Interviewer: A glutamine stands out at this site, a polar residue among leucine and isoleucines that meets both the framework and the loops of the starting nanobody. The target is a GNAT family N-acetyltransferase from Acetobacterium.

Target sequence: MGDIMETIHEGKNKFYIGADEDDPIAQVNFSLENENKIVIEHVYVSRELREQGIGKILVEKMVDYAREEHKKITSRCSYADEILTKNKEYADIYEQQ

Starting nanobody: QVQLVESGGGLVQAGDSLRLSCAASGLTSGIFAMGWFRQAPGREREFVASILWNGPGSYGTDSVKGRFAISRDNAKNTMYLQMNSLKPEDTAVYYCAALDVDSRSKRYDYWGQGTQVTVSS

In silico complex, binder last:
């Protein structure tokens, strides 16, 4: 069994968990501000699965993706901002607006 | 025919430790997360701890976080809950649950039958 990050599905401008891209149990939506910067737009976790680390792993998936793509990351999502701001490991790629 | 089998419950005294195990079998796809829930008589089931595949654990309350540790052996599809410094309020039926990577239910998909933990003062 490989890295859990590889079990998260890639969709159109998102990463998601669950069988259906259009009705996921959790997802992180993003956009490209430019060729070098990713914007996290929204993190959704199904109500019954909240507070169990799933949203955080999706934000961490976005960080992994940004590093693989050699891009910086910013956020329009307060949940993601909180995680990215409080963890100094992301200071190298996180650009606060 | 996914099966989750808990073991390790029992009757202990306050201050003792127990280690719960949950073995998963019959999986047709990968497991994204496994978790422990507990239910005391007359109370709603509550989240205790969960662990993502290759991820760190998450815990329900600060008192649980300071005394309980979740771990997972992905090669064996087995999850563990180490419970230290047990208190009478930890008395409950402990349930193991698993979340499929391709879940459609918006909740944990598979549940064990539970194991009783009783902590006497």
């Amino acid at each position: 069994m490989g890295d859990i990050m590889e079990t998260i599905h890639e969709g159109k401008n998102k990463f998601y968990i669950g069988a259906d891209e259009d009705d996921p149990i959790a997802q992180v939506n993003f956009s490209l501000e430019n060729e070098n910067k990713i914007v996290i737009e929204h993190v959704y976790v199904s109500r019954e699965l909240r507070e169990q680390g799933i949203g955080k792993i999706l934000v961490e998936k976005m960080v992994d993706y940004a590093r693989e793509e050699h891009k910086k990351i910013t956020s329009r999502c307060s949940y993601a901002d909180e995680i990215l701001t409080k963890n100094k490991e992301y200071a190298d790629i996180y650009e606060q607006q | 025919q996914v099966q989750l089998v808990e073991s390790g419950g029992g009757l202990v005294q306050a201050g003792d430790s127990l280690r719960l195990s949950c073995a998963a079998s019959g999986l047709t796809s990968g497991i994204f997360a496994m978790g422990w829930f507990r239910q005391a008589p007359g109370r709603e089931r509550e989240f205790v701890a969960s662990i993502l595949w290759n991820g760190p654990g998450s815990y329900g309350t600060d008192s649980v976080k300071g005394r309980f540790a979740i771990s997972r052996d992905n090669a064996k599809n087995t999850m563990y809950l180490q419970m230290n410094s047990l208190k009478p309020e930890d008395t409950a039926v402990y349930y193991c649950a698993a979340l499929d990577v391709d879940s459609r239910s918006k909740r944990y998909d598979y549940w064990g039958q539970g194991t009783q933990v009783t902590v006497s003062s």

How does the nanobody sit on it?

Designer: Every structure and outcome here is a computed prediction, with no experiment behind it. Numbering runs sequentially along each chain, without an antibody scheme. The glutamine is the target's Q52, met by the binder's F47, S58 and Y108. The binder's F32 in CDR1 and L52 in CDR2 cover target isoleucines, while CDR3 forms backbone hydrogen bonds with the target's G18 and A19.

Interviewer: What does a mutant with L52->N, L99->V and R104->G do?

Designer: Predicted binding is far weaker than for the start. L52 lay against the target's I4, G53 and I57, while in CDR3, L99 covered target I25 and L49, and R104 touched target A19. Lost hydrophobic surface is a plausible cause, but the mutant has no reliable placement and no single change can be blamed.

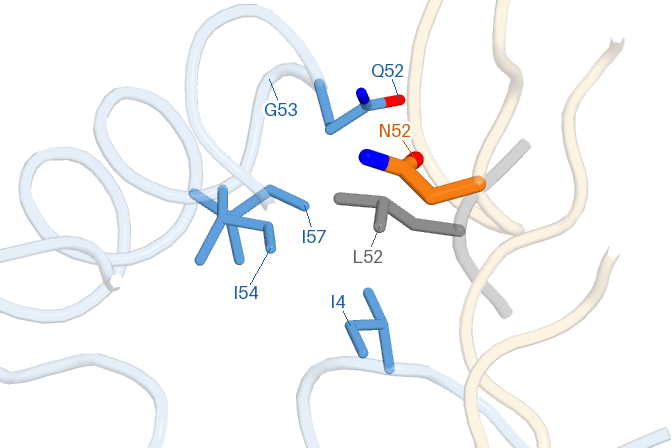
L52->N near target I4, G53 and I57, with the old side chain gray, the new one orange and target residues blue. The close-ups each come from a single predicted structure, whose polar contacts are dashed; some don't hold up in repeat predictions, and the text doesn't count them.

Interviewer: And N54->Y, L99->I and K106->Y?

Designer: They are predicted to weaken binding greatly. N54 in CDR2 only grazed the target, but K106 in CDR3 formed a salt bridge with target D23, which tyrosine cannot do. Isoleucine also reshapes position 99. With the pose uncertain, these effects can't be separated.

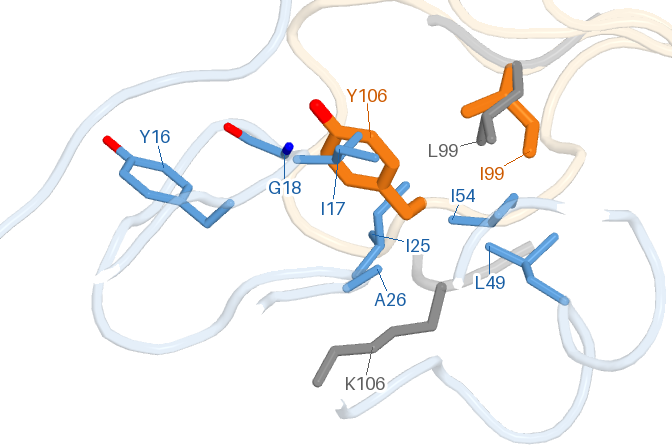
K106->Y and L99->I overlaid on the earlier pose, near target I17, I25 and L49.

Interviewer: What about D102->G alone?

Designer: Predicted binding is weaker. This CDR3 aspartate hydrogen-bonded to the target's H9 and rested on its A19, whereas glycine merely brushes A19. The binder's V101 also loses its backbone bond to target G18, and a new salt bridge from binder R104 to target D20 apparently doesn't compensate.

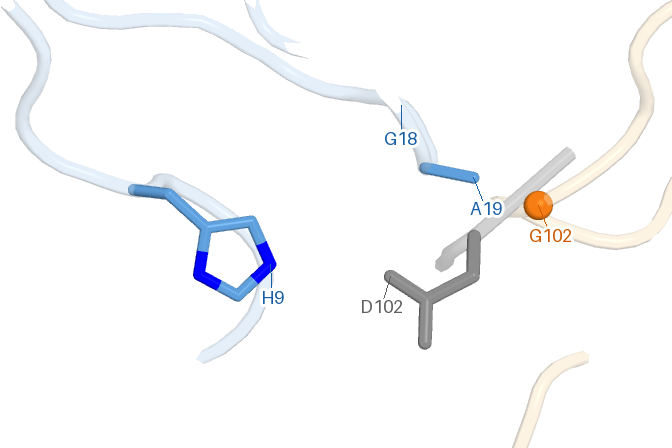
D102->G beside target H9, G18 and A19.

Interviewer: How do S50->F, S58->H and Y108->H fare?

Designer: Predicted binding is much weaker, with no dependable pose. All three original residues reached the target's Q52: S50 and S58 from CDR2, the former only faintly, and Y108 from CDR3 through a hydrogen bond. Replacing them together may crowd the glutamine or deprive it of a partner.

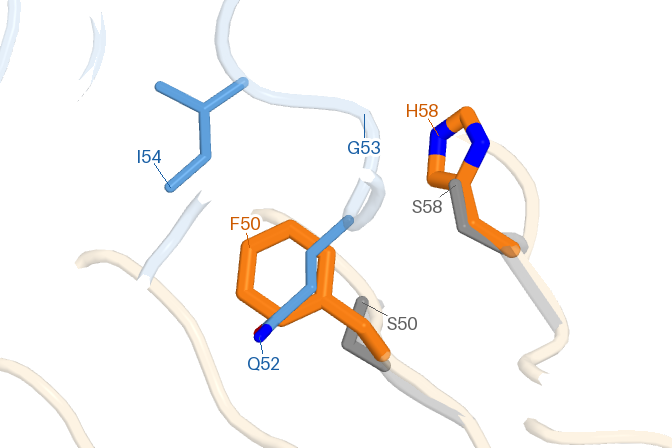
S58->H and S50->F overlaid on the earlier pose, near target Q52, G53 and I54.

Interviewer: What happens with D102->E?

Designer: Predicted binding is about the same, so the start remains the running best. Glutamate keeps both the hydrogen bond to target H9 and the contact with target A19. Set beside glycine, this suggests that reaching the histidine matters more than exact side-chain length.

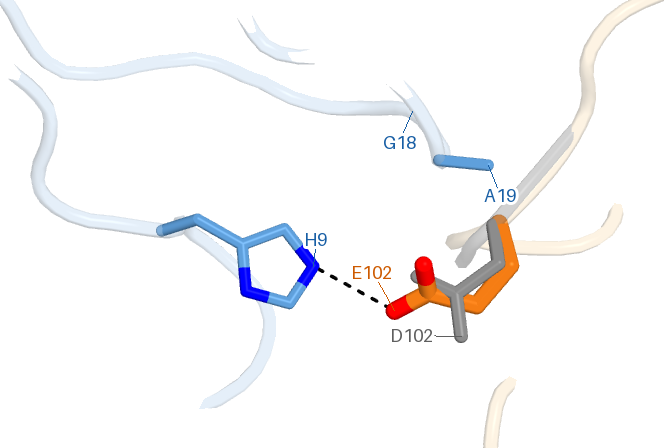
D102->E with target H9, G18 and A19.

Interviewer: And S50->M?

Designer: It is predicted to strengthen binding, and this mutant becomes the running best. Methionine only skims the target's Q52 and I57, so its own contacts explain little. The benefit may be indirect: binder Y59 settles against target Q52 and G53, although binder S58 leaves Q52 and binder F32 leaves target I54.

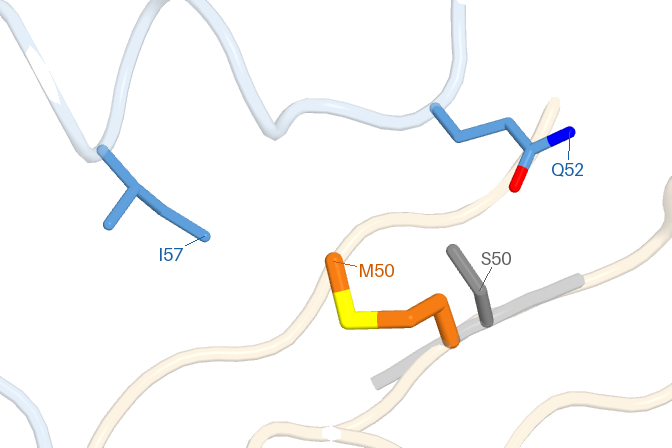
S50->M near target Q52 and I57.

Interviewer: On that background, what do F32->G, L52->R and Y59->D do?

Designer: Predicted binding is far weaker, and the complex can't be placed with confidence. F32 covered the target's I4 and I17, L52 its I4 and I57, and Y59 its Q52 and G53. Removing two rings and adding charges probably suits this largely nonpolar patch poorly.

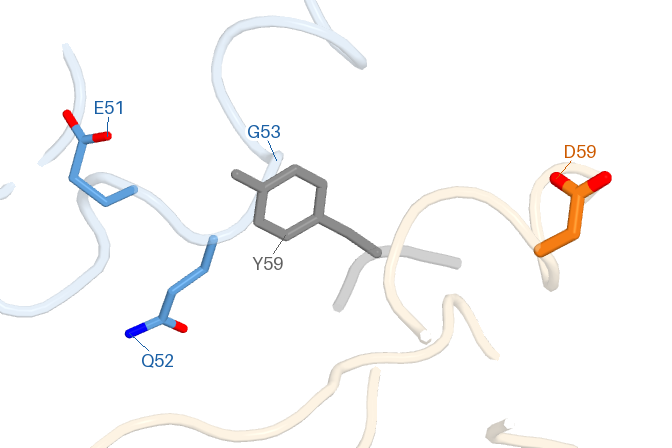
Y59->D overlaid on the earlier pose, beside target E51, Q52 and G53.

Interviewer: How about L52->W, R104->M and Y108->N?

Designer: Together they are predicted to weaken binding sharply. Tryptophan may be too bulky where leucine met target I4 and I57, and asparagine too short to replace tyrosine against target L49 and Q52. R104's contact with target A19 is also at stake, but no trustworthy pose settles the matter.

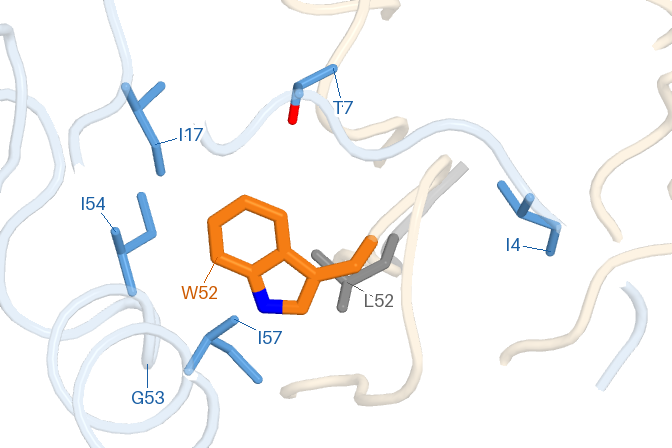
L52->W among target I4, I17, I54 and I57.

Interviewer: What does Y59->L do?

Designer: Predicted binding is much weaker. In CDR2, tyrosine lay over the target's Q52 and G53; leucine keeps Q52 but trades G53 for target I4. A flat ring may fit against the exposed backbone at a glycine better than a branched side chain does.

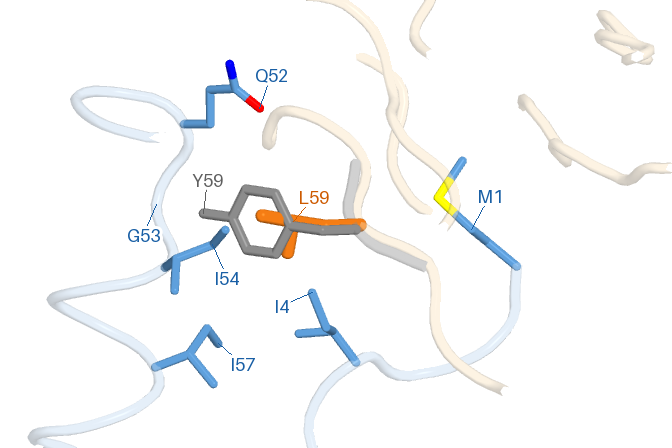
Y59->L near target I4, Q52 and G53, with the old binder overlaid on the new pose.

Interviewer: And the charge reversal R107->E?

Designer: It leaves predicted binding essentially unchanged and isn't kept. Either side chain at this CDR3 position leans on the target's E48. The starting design had a salt bridge there, yet the charge seems to matter little in the running best.

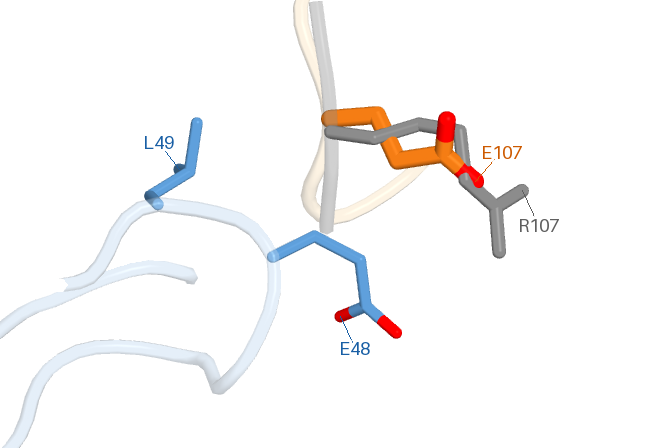
R107->E beside target E48 and L49.

Interviewer: What about Y108->Q?

Designer: That change is predicted to weaken binding greatly, leaving no convincing pose. Tyrosine both covered the target's L49 and hydrogen-bonded to its Q52. Glutamine can form hydrogen bonds too, so the ring's size and rigidity are probably what is missed.

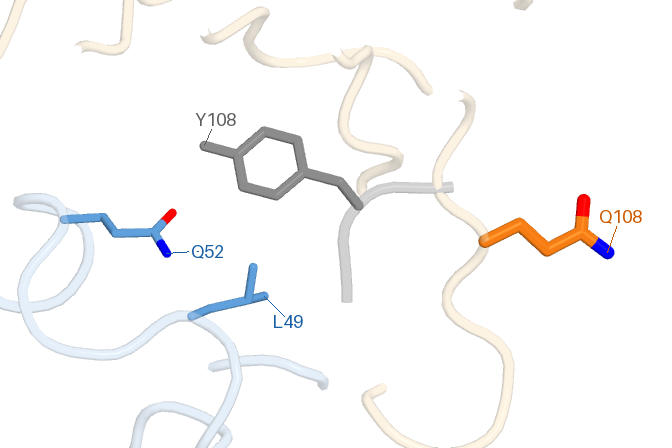
Y108->Q overlaid on the earlier pose, with target L49 and Q52.

Interviewer: And F32->G by itself?

Designer: Predicted binding is far weaker, and the nanobody's position becomes uncertain. The phenylalanine sat against the target's I4 and I17. Glycine has no side chain, so it presumably leaves a gap over those isoleucines.

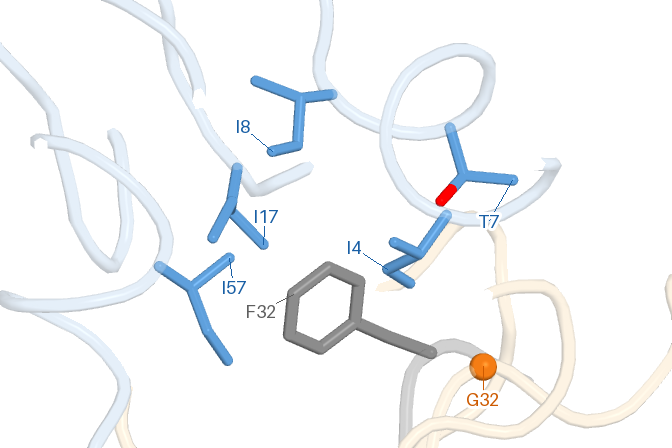
F32->G overlaid on the earlier pose, near target I4, I8 and I17.

Interviewer: What comes of G55->H, R104->Y and R107->L?

Designer: This mutant's predicted binding is much weaker, with no reliable arrangement. G55 in CDR2 just reached the target's D3 and I4, while R104 touched its A19 and R107 its E48. Since position 107 tolerated glutamate, suspicion leans toward the other changes, though neither is isolated.

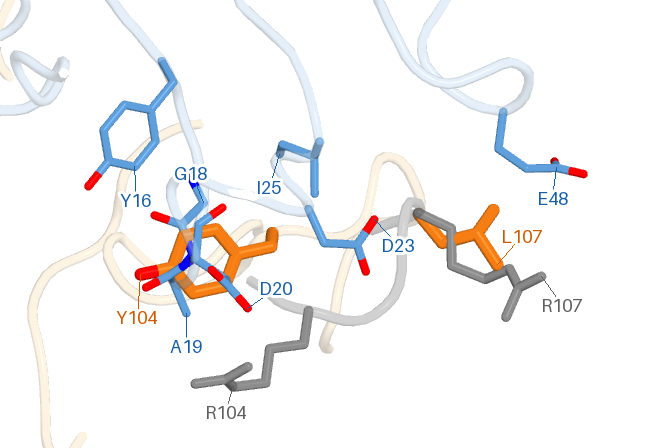
R107->L and R104->Y overlaid on the earlier pose, near target A19, D20 and E48.

Interviewer: And F32->P, L52->I and S103->G?

Designer: They are predicted to weaken binding severely. Proline removes the ring from target I4 and I17, isoleucine alters the shape facing target I57, and glycine replaces a CDR3 serine that touched target I25 and bonded to the backbone of A19. No credible pose remains to apportion the loss.

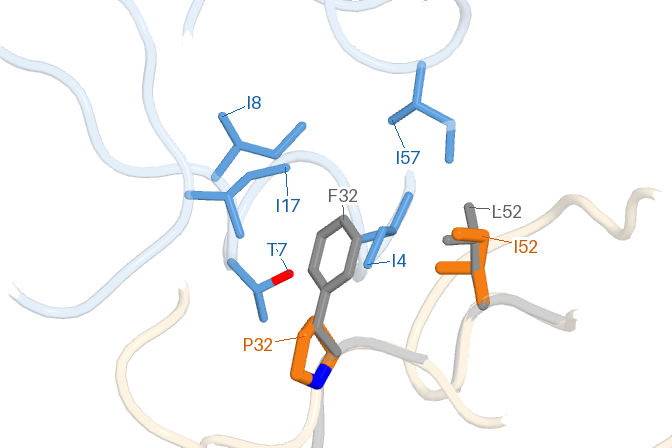
F32->P and L52->I overlaid on the earlier pose, near target I4, I17 and I57.

Interviewer: What does K106->Y do alone?

Designer: Predicted binding is far weaker, with no settled pose. Lysine paired with the target's D23, lay along its I25 and S46, and made a backbone hydrogen bond to S46. A neutral, bulky ring gives up the charge pairing and may not fit the space of a slender chain.

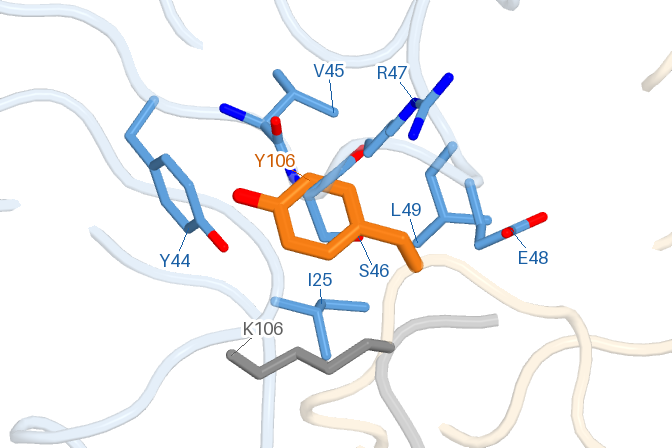
K106->Y overlaid on the earlier pose, beside target I25, S46 and E48.

Interviewer: How does V101->Q fare?

Designer: Predicted binding holds about level, so valine stays. Glutamine keeps the contact with target T7 and the backbone bond to target G18, and also reaches target H9, while binder K106 loses its bond to target S46. A position working through its backbone may have some freedom of side chain.

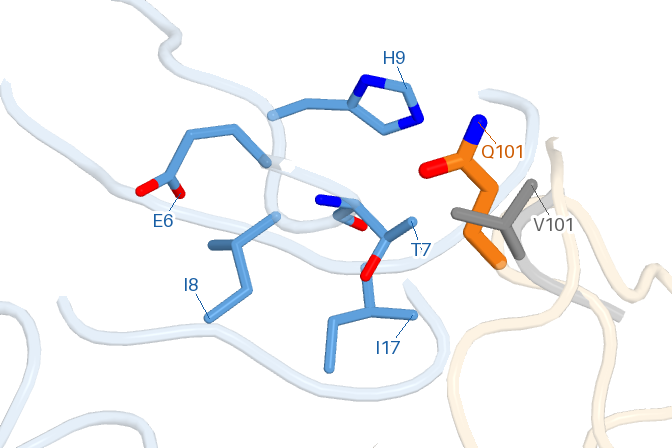
V101->Q near target T7, I8 and H9.

Interviewer: What about Y108->W?

Designer: Predicted binding is stronger, and W108 joins M50 in the running best. Tryptophan preserves the hydrogen bond to target Q52, though both it and binder L99 lose touch with target L49. Elsewhere, binder F32 reaches target I8, binder Y59 reaches target E51, and binder N54 gains a backbone bond to target D3. Given the glutamine result, an aromatic hydrogen-bond donor seems to suit position 108.

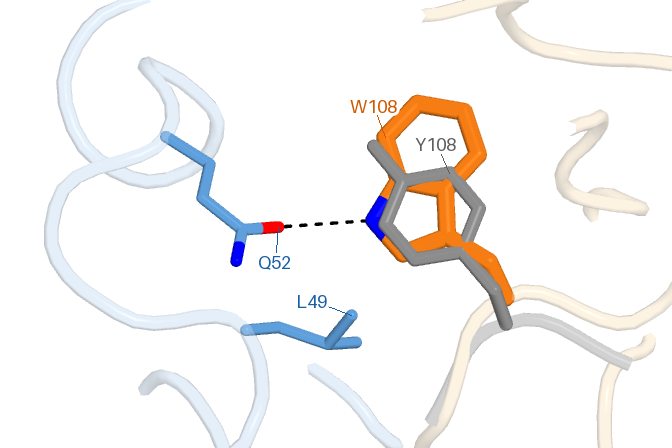
Y108->W beside target L49 and Q52.

Interviewer: And S103->G alone?

Designer: It is predicted to weaken binding greatly, and the pose becomes unreliable. In the running best, serine rests on the target's I25. That small contact hardly explains so large a loss; glycine may make CDR3 too flexible to hold its shape.

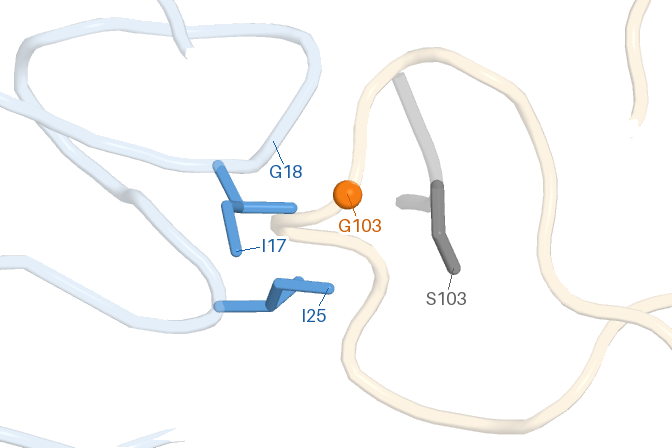
S103->G overlaid on the earlier pose, near target I17, G18 and I25.

Interviewer: What do M50->T, L52->P and N54->R do?

Designer: These CDR2 changes are predicted to strengthen binding, and all are kept. Threonine only grazes target I57, where methionine had come to rest. Proline keeps I57 but releases target I4, and arginine meets target T7 in place of asparagine's contacts with target G2 and D3. Binder F32 gains target I54 and L58, and framework F37 gains target Q52, while CDR3 gives up some packing on target I25 and A19. The loop may let F32 seat more deeply, but no change can be credited alone.

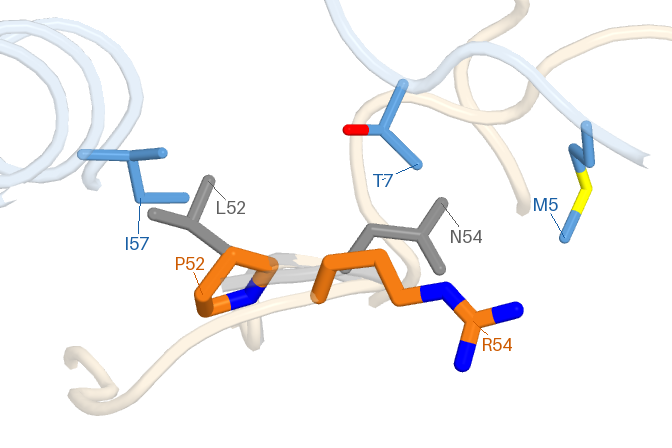
N54->R and L52->P near target M5, T7 and I57, with the old binder overlaid on the new pose.

Interviewer: Which design is best overall?

Designer: The one carrying S50->T, L52->P, N54->R and Y108->W. Its predicted binding is far stronger than the start's, and its interface is modelled with confidence.

Final sequence: QVQLVESGGGLVQAGDSLRLSCAASGLTSGIFAMGWFRQAPGREREFVATIPWRGPGSYGTDSVKGRFAISRDNAKNTMYLQMNSLKPEDTAVYYCAALDVDSRSKRWDYWGQGTQVTVSS

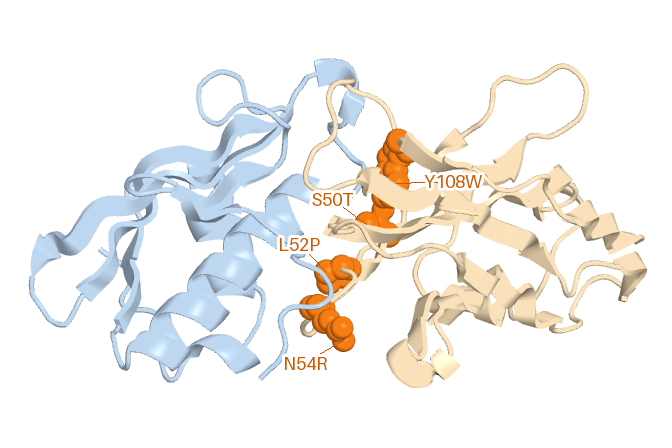
The whole final complex, with the target pale blue, the binder pale orange and side chains that differ from the start as orange spheres.

Interviewer: So what does this target want from a binder?

Designer: The predictions favor aromatic residues at three binder positions: F32 in the hydrophobic patch of target I8, I17, I54, I57 and L58; Y59 over target Q52 and G53; and W108 hydrogen-bonding to Q52, which framework F37 and F47 also surround. In CDR2, they favor T50, P52 and R54 as a set.

In CDR3, they favor backbone pairing with target G18 and A19, an acidic residue at 102 for target H9, serine at 103, and lysine at 106, which ends up against target S46 and E48 without its earlier salt bridge. Position 101 tolerates glutamine, and 107 tolerates glutamate. They argue against glycine at 32, 102 or 103, leucine at 59, tyrosine at 106 and glutamine at 108.